# Substitutions in a minibinder for a stress-response A/B barrel protein

The target is a stress-response A/B barrel domain-containing protein from Chytriomycetaceae.

Target sequence: MVLIHTVAFTQLETATEAQIDAASAALSALAQSIESVEKVYFGRTFTTQRAKGYTHQLVVHLRGKDDLDVYAKHPEHVSVIQNHMVRIFDTANALAMDFEC

Starting binder: GEQEEEEEEEDEREFVREMRELLREAEEIFRRFMEDTDDDDATDKAMEAMRKIQEKGEKLLEEIKKKGGSGSLKVYEAFRKVIQLFFAIVDV

This is the structural model for those sequences.
């Protein structure tokens, strides 16, 4: 069983390519620093006409529902949010969806 | 005139006072959320409470702006950032 944690967000006009690259690296590193994180995928959509204004998507594989709260509150996750994500994405309008499979 | 300036200064002081209380409430909700164990009901309640606090802060800002006040950007920005970080941690 795996929890698929998915988030879509829109890049702020002020965000630079270097900032996006740094966020990508920091998000990817969560698979190494958070035990319950099995995989991280992050990227810019190429299907922009259908993306409803979202520019990027994050997909995280967690072991199950019990790990979602641990992931959210993990110091490494909080650090990535605080130092990267809130500066370069419109996080107030992010779309978060979760399912198990 | 002088009376209008005094009223505007009192309105700004009241705005700052009320925003500081909302900021304190938001920070307490955030702190308790971070300390709580994994409980879906507790997370939903924290989100609901935070949204109500956010709405109150937005109303206060709108009201002070209608009265011609500057709406002390420092205290409102601190409040807005706490709200932003909370929801970002929950969603991302």
């Amino acid at each position: 069983m795996v929890l698929i944690h998915t988030v879509a967000f829109t890049q702020l006009e002020t965000a630079t390519e270097a900032q996006i690259d740094a966020a990508s690296a920091a998000l990817s590193a969560l698979a190494q620093s958070i035990e319950s994180v099995e995989k991280v995928y992050f990227g810019r959509t190429f299907t922009t006409q259908r993306a409803k204004g979202y520019t990027h998507q994050l997909v995280v594989h967690l072991r199950g529902k019990d790990d979602l709260d641990v992931y959210a509150k993990h110091p490494e996750h909080v650090s990535v949010i605080q130092n990267h994500m809130v500066r370069i994405f419109d996080t107030a309008n992010a779309l978060a969806m979760d399912f198990e499979c | 005139g002088e009376q209008e300036e005094e009223e505007e200064e009192e309105d700004e002081r009241e705005f700052v006072r009320e925003m500081r209380e909302l900021l304190r409430e938001a920070e307490e909700i955030f702190r308790r959320f971070m300390e709580d164990t994994d409980d879906d009901d507790a997370t939903d309640k924290a989100m609901e409470a935070m949204r109500k606090i956010q709405e109150k802060g937005e109303k206060l800002l709108e009201e002070i702006k209608k009265k011609g006040g500057s709406g002390s950007l420092k205290v409102y920005e601190a409040f807005r950032k706490v709200i932003q970080l909370f929801f970002a941690i929950v969603d991302v």

All structures and binding outcomes here are computed predictions, not laboratory measurements.

## Phenylalanine 33 to arginine

Binder Phe33, in the first helix, rests against target Lys73 and hydrogen-bonds to it through the backbone. Does arginine suit this spot?

Prediction: The mutant underperforms the starting design in silico by a wide margin. Arg33 keeps the hydrogen bond and forms a salt bridge with target Asp69, but puts positive charge beside Lys73. That repulsion and the lost ring probably outweigh the gain.

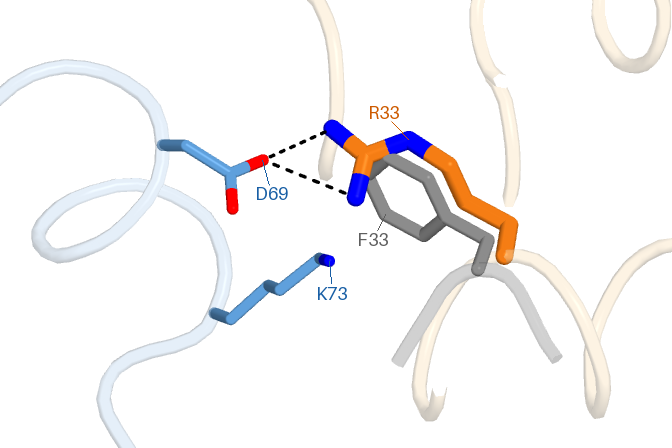
Phenylalanine 33 to arginine near target Asp69 and Lys73, with the old side chain gray, the new one orange and target residues blue. These views use one predicted model apiece and draw its polar contacts as dashes; the text follows the consensus of the predictions, so the two can differ.

## Aspartate 38 to proline, leucine 85 to valine, alanine 88 to serine

Binder loop residue Asp38 touches target Asp69, close to its negative charge and that of Asp66. In the third helix, Leu85 meets target Gln82 and Ala88 meets Thr91. What happens when all three change?

Prediction: This combination underperforms in silico. Pro38 removes the charge conflict, Val85 still meets Gln82, and Ser88 adds a hydrogen bond to Thr91. These contacts do not explain the decline.

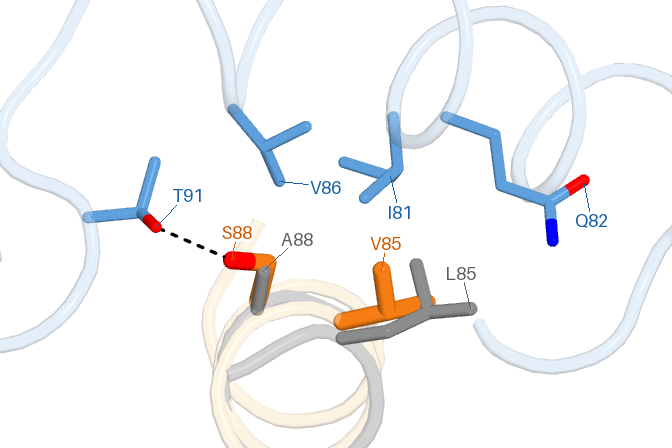
Alanine 88 to serine and leucine 85 to valine, with target Ile81, Gln82, Val86 and Thr91.

## Isoleucine 89 to glycine

Binder Ile89, in the third helix, nestles against target Val78 and Ile81. Is its side chain needed?

Prediction: Without it, the design underperforms in silico. Gly89 only grazes target Ala72, His77 and Ile81. Binder Leu85 now reaches Ile81, but apparently cannot replace the lost hydrophobic contact.

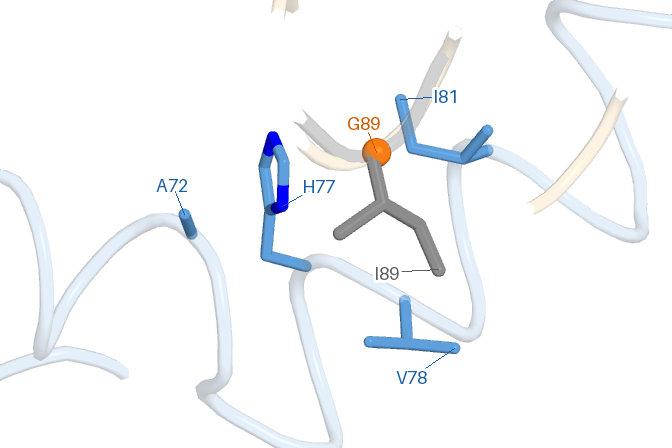
Isoleucine 89 to glycine, with target Ala72, His77, Val78 and Ile81.

## Phenylalanine 33 to tyrosine, methionine 34 to aspartate, isoleucine 89 to valine

Binder Phe33 and Met34 both lean on target Lys73, while Ile89 covers Val78 and Ile81. How does this mutant compare?

Prediction: It underperforms the running best, still the starting design, in silico. Tyr33 and Val89 keep their partners and binder Leu85 gains target Ile81, but Asp34 hardly reaches Lys73. Losing methionine or shrinking isoleucine could each be responsible.

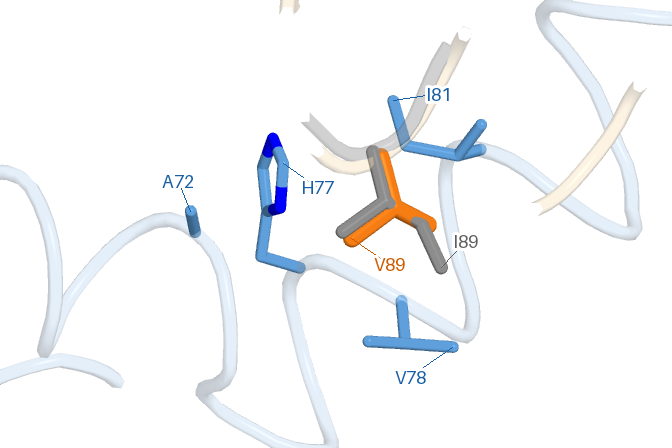
Isoleucine 89 to valine, with target Ala72, His77, Val78 and Ile81.

## Alanine 88 to valine, aspartate 91 to serine, valine 92 to alanine

Binder Ala88 touches target Thr91, and Asp91 touches Ala96. The terminal Val92 lies against target Phe9 and Ile81, its backbone hydrogen-bonding to His5, Tyr71 and His77. What does redistributing this bulk do?

Prediction: In silico, the mutant underperforms. Val88 adds contact with Ile81, but Ser91 only skims the target, and Ala92 keeps the hydrogen bonds while losing Phe9 and Ile81. A less well filled site may be the cost.

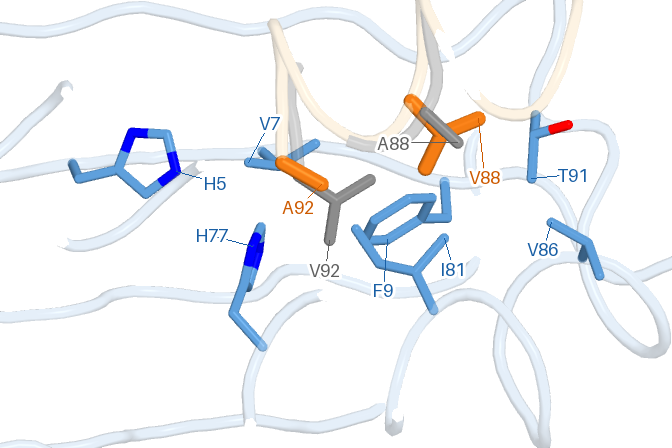
Valine 92 to alanine and alanine 88 to valine, with target residues including Phe9, Ile81 and Thr91.

## Phenylalanine 33 to tyrosine

Binder Phe33 offers target Lys73 a ring and a backbone hydrogen bond. What does adding only a hydroxyl do?

Prediction: The mutant outperforms the starting design in silico and becomes the running best. Its contacts are unchanged, leaving the gain unexplained. The earlier decline with Tyr33 therefore probably came from the accompanying substitutions.

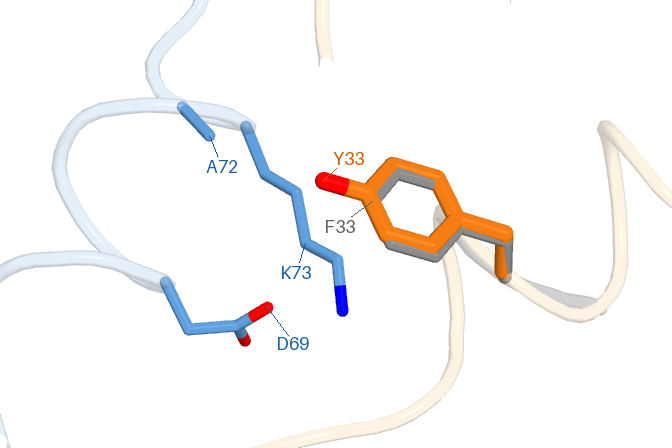
Phenylalanine 33 to tyrosine, with target Asp69, Ala72 and Lys73.

## Aspartate 36 to valine, glutamine 84 to tryptophan, aspartate 91 to glutamate

Binder Asp36 bonds to target Lys73 through its backbone, and Gln84 touches Val86 and hydrogen-bonds to its backbone. Asp91 now only brushes target His5, Val7 and Ala96. How do the replacements fare?

Prediction: Together they underperform in silico. Val36 keeps its bond and Glu91 contacts Ala96, while Trp84 leaves Val86 for target Leu12, Asp90 and Ala92. Losing glutamine's hydrogen bond may contribute.

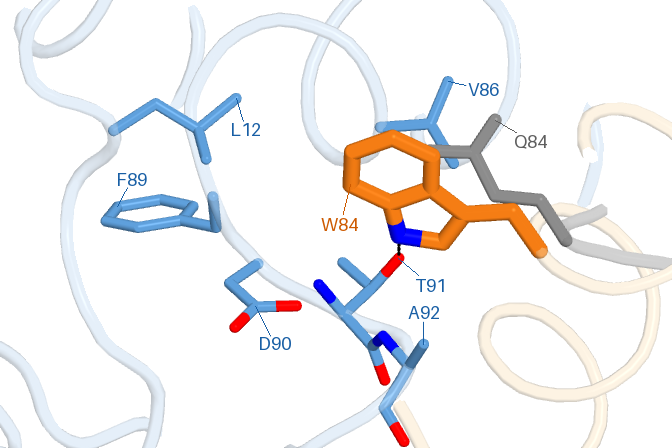
Glutamine 84 to tryptophan, with target residues including Leu12, Val86, Asp90 and Ala92.

## Alanine 42 to lysine, phenylalanine 87 to leucine, aspartate 91 to leucine

Binder Ala42, in the second helix, and Phe87, in the third, make no lasting target contact, and Asp91 skims His5, Val7 and Ala96. Do these positions matter?

Prediction: The mutant outperforms the running best in silico and replaces it. Lys42 stays off the target, while Leu87 meets target Ala92 and Leu91 meets Ala94. Elsewhere, binder Asp38 gains a salt bridge with Lys73, Arg51 hydrogen-bonds to the backbone of target Ala92, and Ile89 reaches Ala72. Leucines plausibly suit these small nonpolar residues, though no single substitution can be credited.

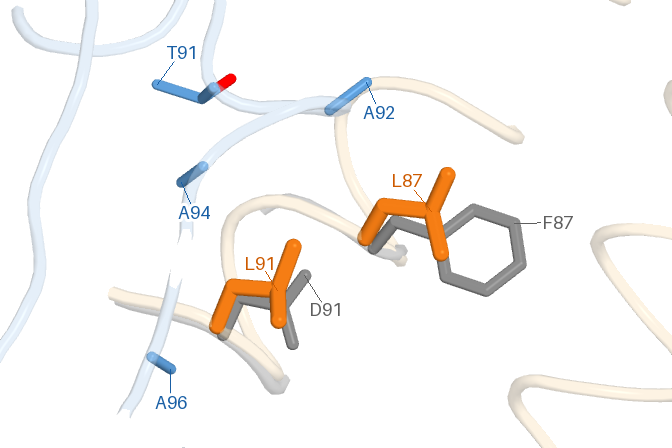
Aspartate 91 to leucine and phenylalanine 87 to leucine, with target Thr91, Ala92, Ala94 and Ala96.

## Aspartate 36 to leucine, aspartate 38 to proline, arginine 51 to aspartate

Binder Asp36 and Asp38 make backbone hydrogen bonds to target Lys73 and Asp69, respectively. Asp38 also pairs with Lys73's charge, and Arg51 bonds to target Ala92. Can these charged residues be exchanged?

Prediction: The mutant underperforms badly in silico. Leu36 keeps its bond, but Pro38 merely rests on Asp69 and Asp51 disengages. Binder Leu91 gains Ala96 while Ile89 loses Ala72. The missing polar links are a likely cause.

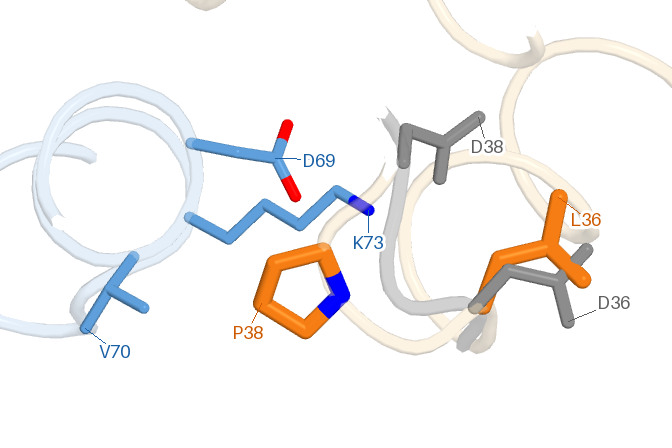
Aspartate 38 to proline and aspartate 36 to leucine, with target Asp69, Val70 and Lys73.

## Aspartate 39 to serine

Binder loop residue Asp39 has no persistent target partner. Does its charge count?

Prediction: The mutant is level with the running best in silico and is not adopted. Ser39 also stays clear of the target, which probably explains the tolerance.

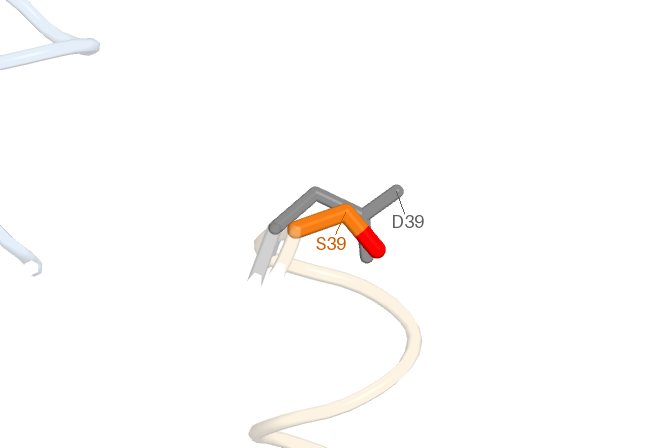
Aspartate 39 to serine, with no target residue close enough to draw.

## Aspartate 39 to serine, arginine 51 to glutamine, valine 92 to alanine

Binder Asp39 is free and Arg51 bonds to target Ala92. Val92 touches target Ile81 and Thr91 and bonds to His5 and Tyr71. What follows from shrinking all three?

Prediction: The result underperforms in silico. Gln51 loses the hydrogen bond, and binder Ala92 trades Ile81 and Thr91 for Phe9 and a bond to His77. Leu91 gains target Ala96, but Asp38 loses its salt bridge and backbone bond. Since Ser39 alone was neutral, the other substitutions are the likelier causes.

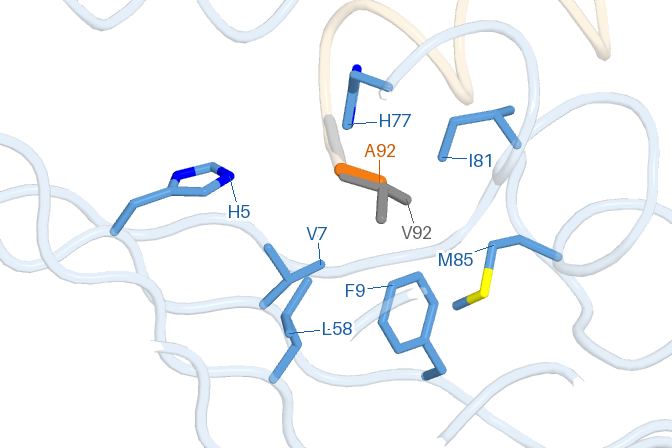
Valine 92 to alanine, with target residues including His5, Phe9, His77 and Ile81.

## Threonine 43 to leucine

Binder Thr43, in the second helix, makes only glancing contact with target Asp69. How does a larger, nonpolar residue do?

Prediction: It underperforms sharply in silico. Leu43 makes no stable target contact. Binder Tyr33 gains a hydrogen bond to Asp69, but Asp38 loses its links to Asp69 and Lys73, suggesting that threonine helps position the neighboring loop.

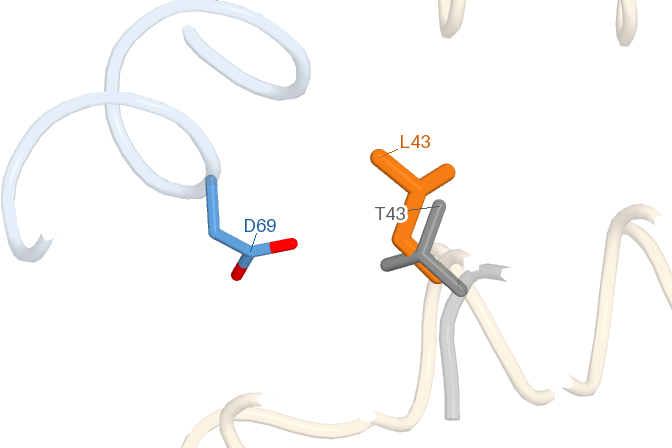
Threonine 43 to leucine, with target Asp69.

## Threonine 37 to serine

Binder loop residue Thr37 lightly brushes target Asp69 and Lys73. Does its methyl group matter?

Prediction: Performance in silico is about unchanged, and the running best stays. Ser37 brushes the same residues, so the methyl seems to add little.

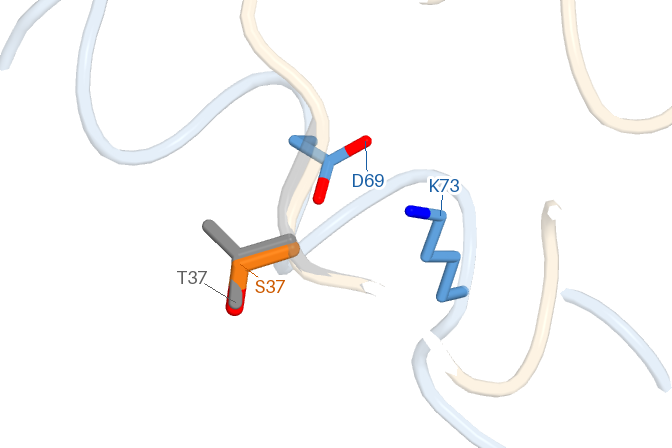
Threonine 37 to serine, with target Asp69 and Lys73.

## Aspartate 38 to proline, isoleucine 83 to valine, glutamine 84 to alanine

Binder Asp38 links to target Asp69 and Lys73, Ile83 has no regular partner, and Gln84 bonds to Val86. What is the combined effect?

Prediction: This mutant underperforms in silico. Pro38 touches Asp69 without either polar link, Val83 remains uninvolved, and Ala84 scarcely reaches Val86. Losses at both patches probably contribute.

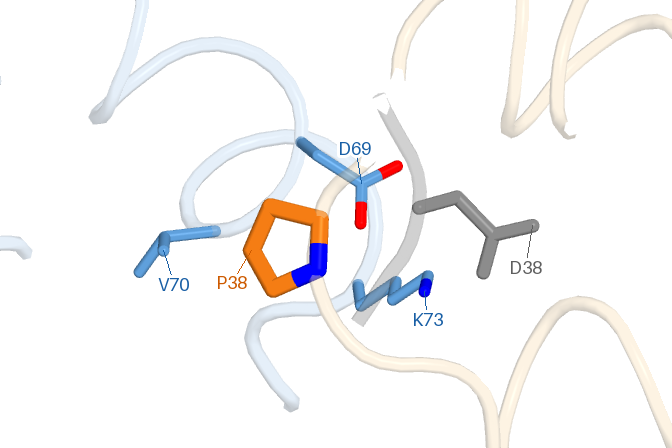
Aspartate 38 to proline, with target Asp69, Val70 and Lys73.

## Alanine 88 to glutamine

Binder Ala88 sits against target Thr91. How does a long polar side chain fare there?

Prediction: The mutant heavily underperforms in silico. Its placement on the target is too uncertain to assign contacts. Crowding is a plausible cause, and the mutants containing serine or valine here also fell behind.

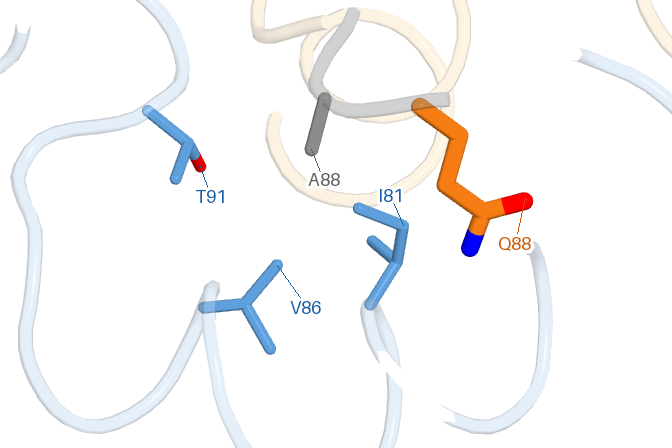
Alanine 88 to glutamine, laid onto the earlier design's pose, with target Ile81, Val86 and Thr91.

## Glutamine 54 to histidine

Binder Gln54, in the second helix, holds no consistent target contact. Does a ring change that?

Prediction: The mutant roughly matches the running best in silico and is not kept. His54 likewise finds no partner, presumably lying outside the interface.

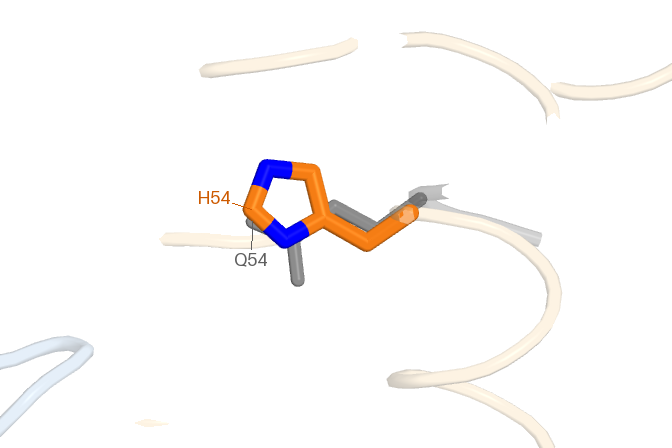
Glutamine 54 to histidine, with no target residue near enough to draw.

## Aspartate 38 to proline, glutamine 84 to alanine, valine 92 to alanine

Binder Asp38 engages target Asp69 and Lys73, Gln84 holds Val86, and Val92 meets His5, Tyr71, Ile81 and Thr91. What happens when these change together?

Prediction: In silico, the mutant underperforms by a large margin. Pro38 leaves the target, Ala84 moves to Gln82, and binder Ala92 lands on Ala72 without its hydrogen bonds. Weakening several anchors at once seemingly lets the binder shift.

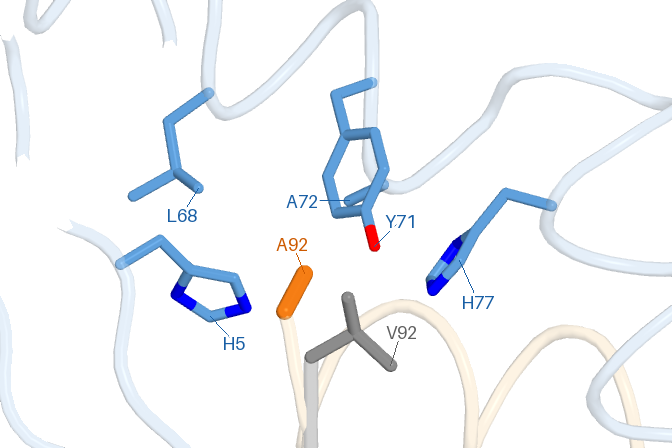
Valine 92 to alanine, with the old binder laid onto the new pose and target His5, Leu68, Tyr71, Ala72 and His77.

## The overall best design

The best design carries phenylalanine 33 to tyrosine, alanine 42 to lysine, phenylalanine 87 to leucine and aspartate 91 to leucine. It outperforms the start in silico, with a confidently predicted interface.

Final binder: GEQEEEEEEEDEREFVREMRELLREAEEIFRRYMEDTDDDDKTDKAMEAMRKIQEKGEKLLEEIKKKGGSGSLKVYEAFRKVIQLFLAIVLV

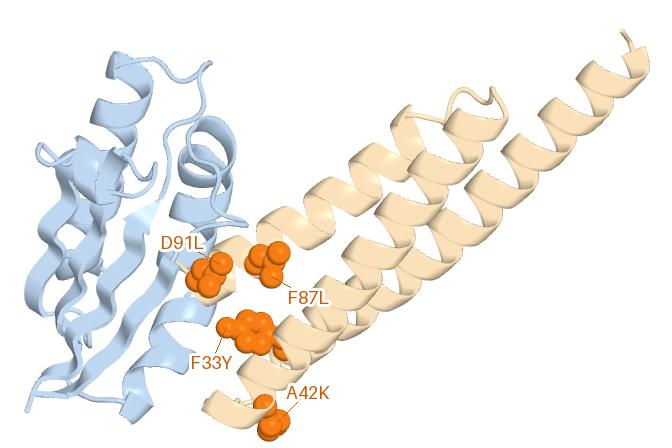
The final complex, with the target pale blue, the binder pale orange and side chains that differ from the start as orange spheres.

## What does this target want from a binder?

Around target Asp69 and Lys73, the predictions favor binder Tyr33 and Met34 against the lysine, a backbone hydrogen bond from position 36, and Asp38's salt bridge, apparently supported by Thr43.

Along the binder's third helix and terminus, they favor a small Ala88 and hydrophobic residues at 85, 87, 89, 91 and 92, with Ile89 and Val92 covering target Ile81. Val92's backbone bonds to target His5 and Tyr71, while Gln84 and Arg51 bond to the target backbone. Several of these preferences rest only on combined substitutions.

The predictions disfavor arginine at 33, leucine at 43, glutamine at 88 and glycine at 89. Every mutant with proline at 38 or alanine at 92 also underperforms, though neither is tested alone. Binder positions 37, 39 and 54 tolerate the substitutions tried.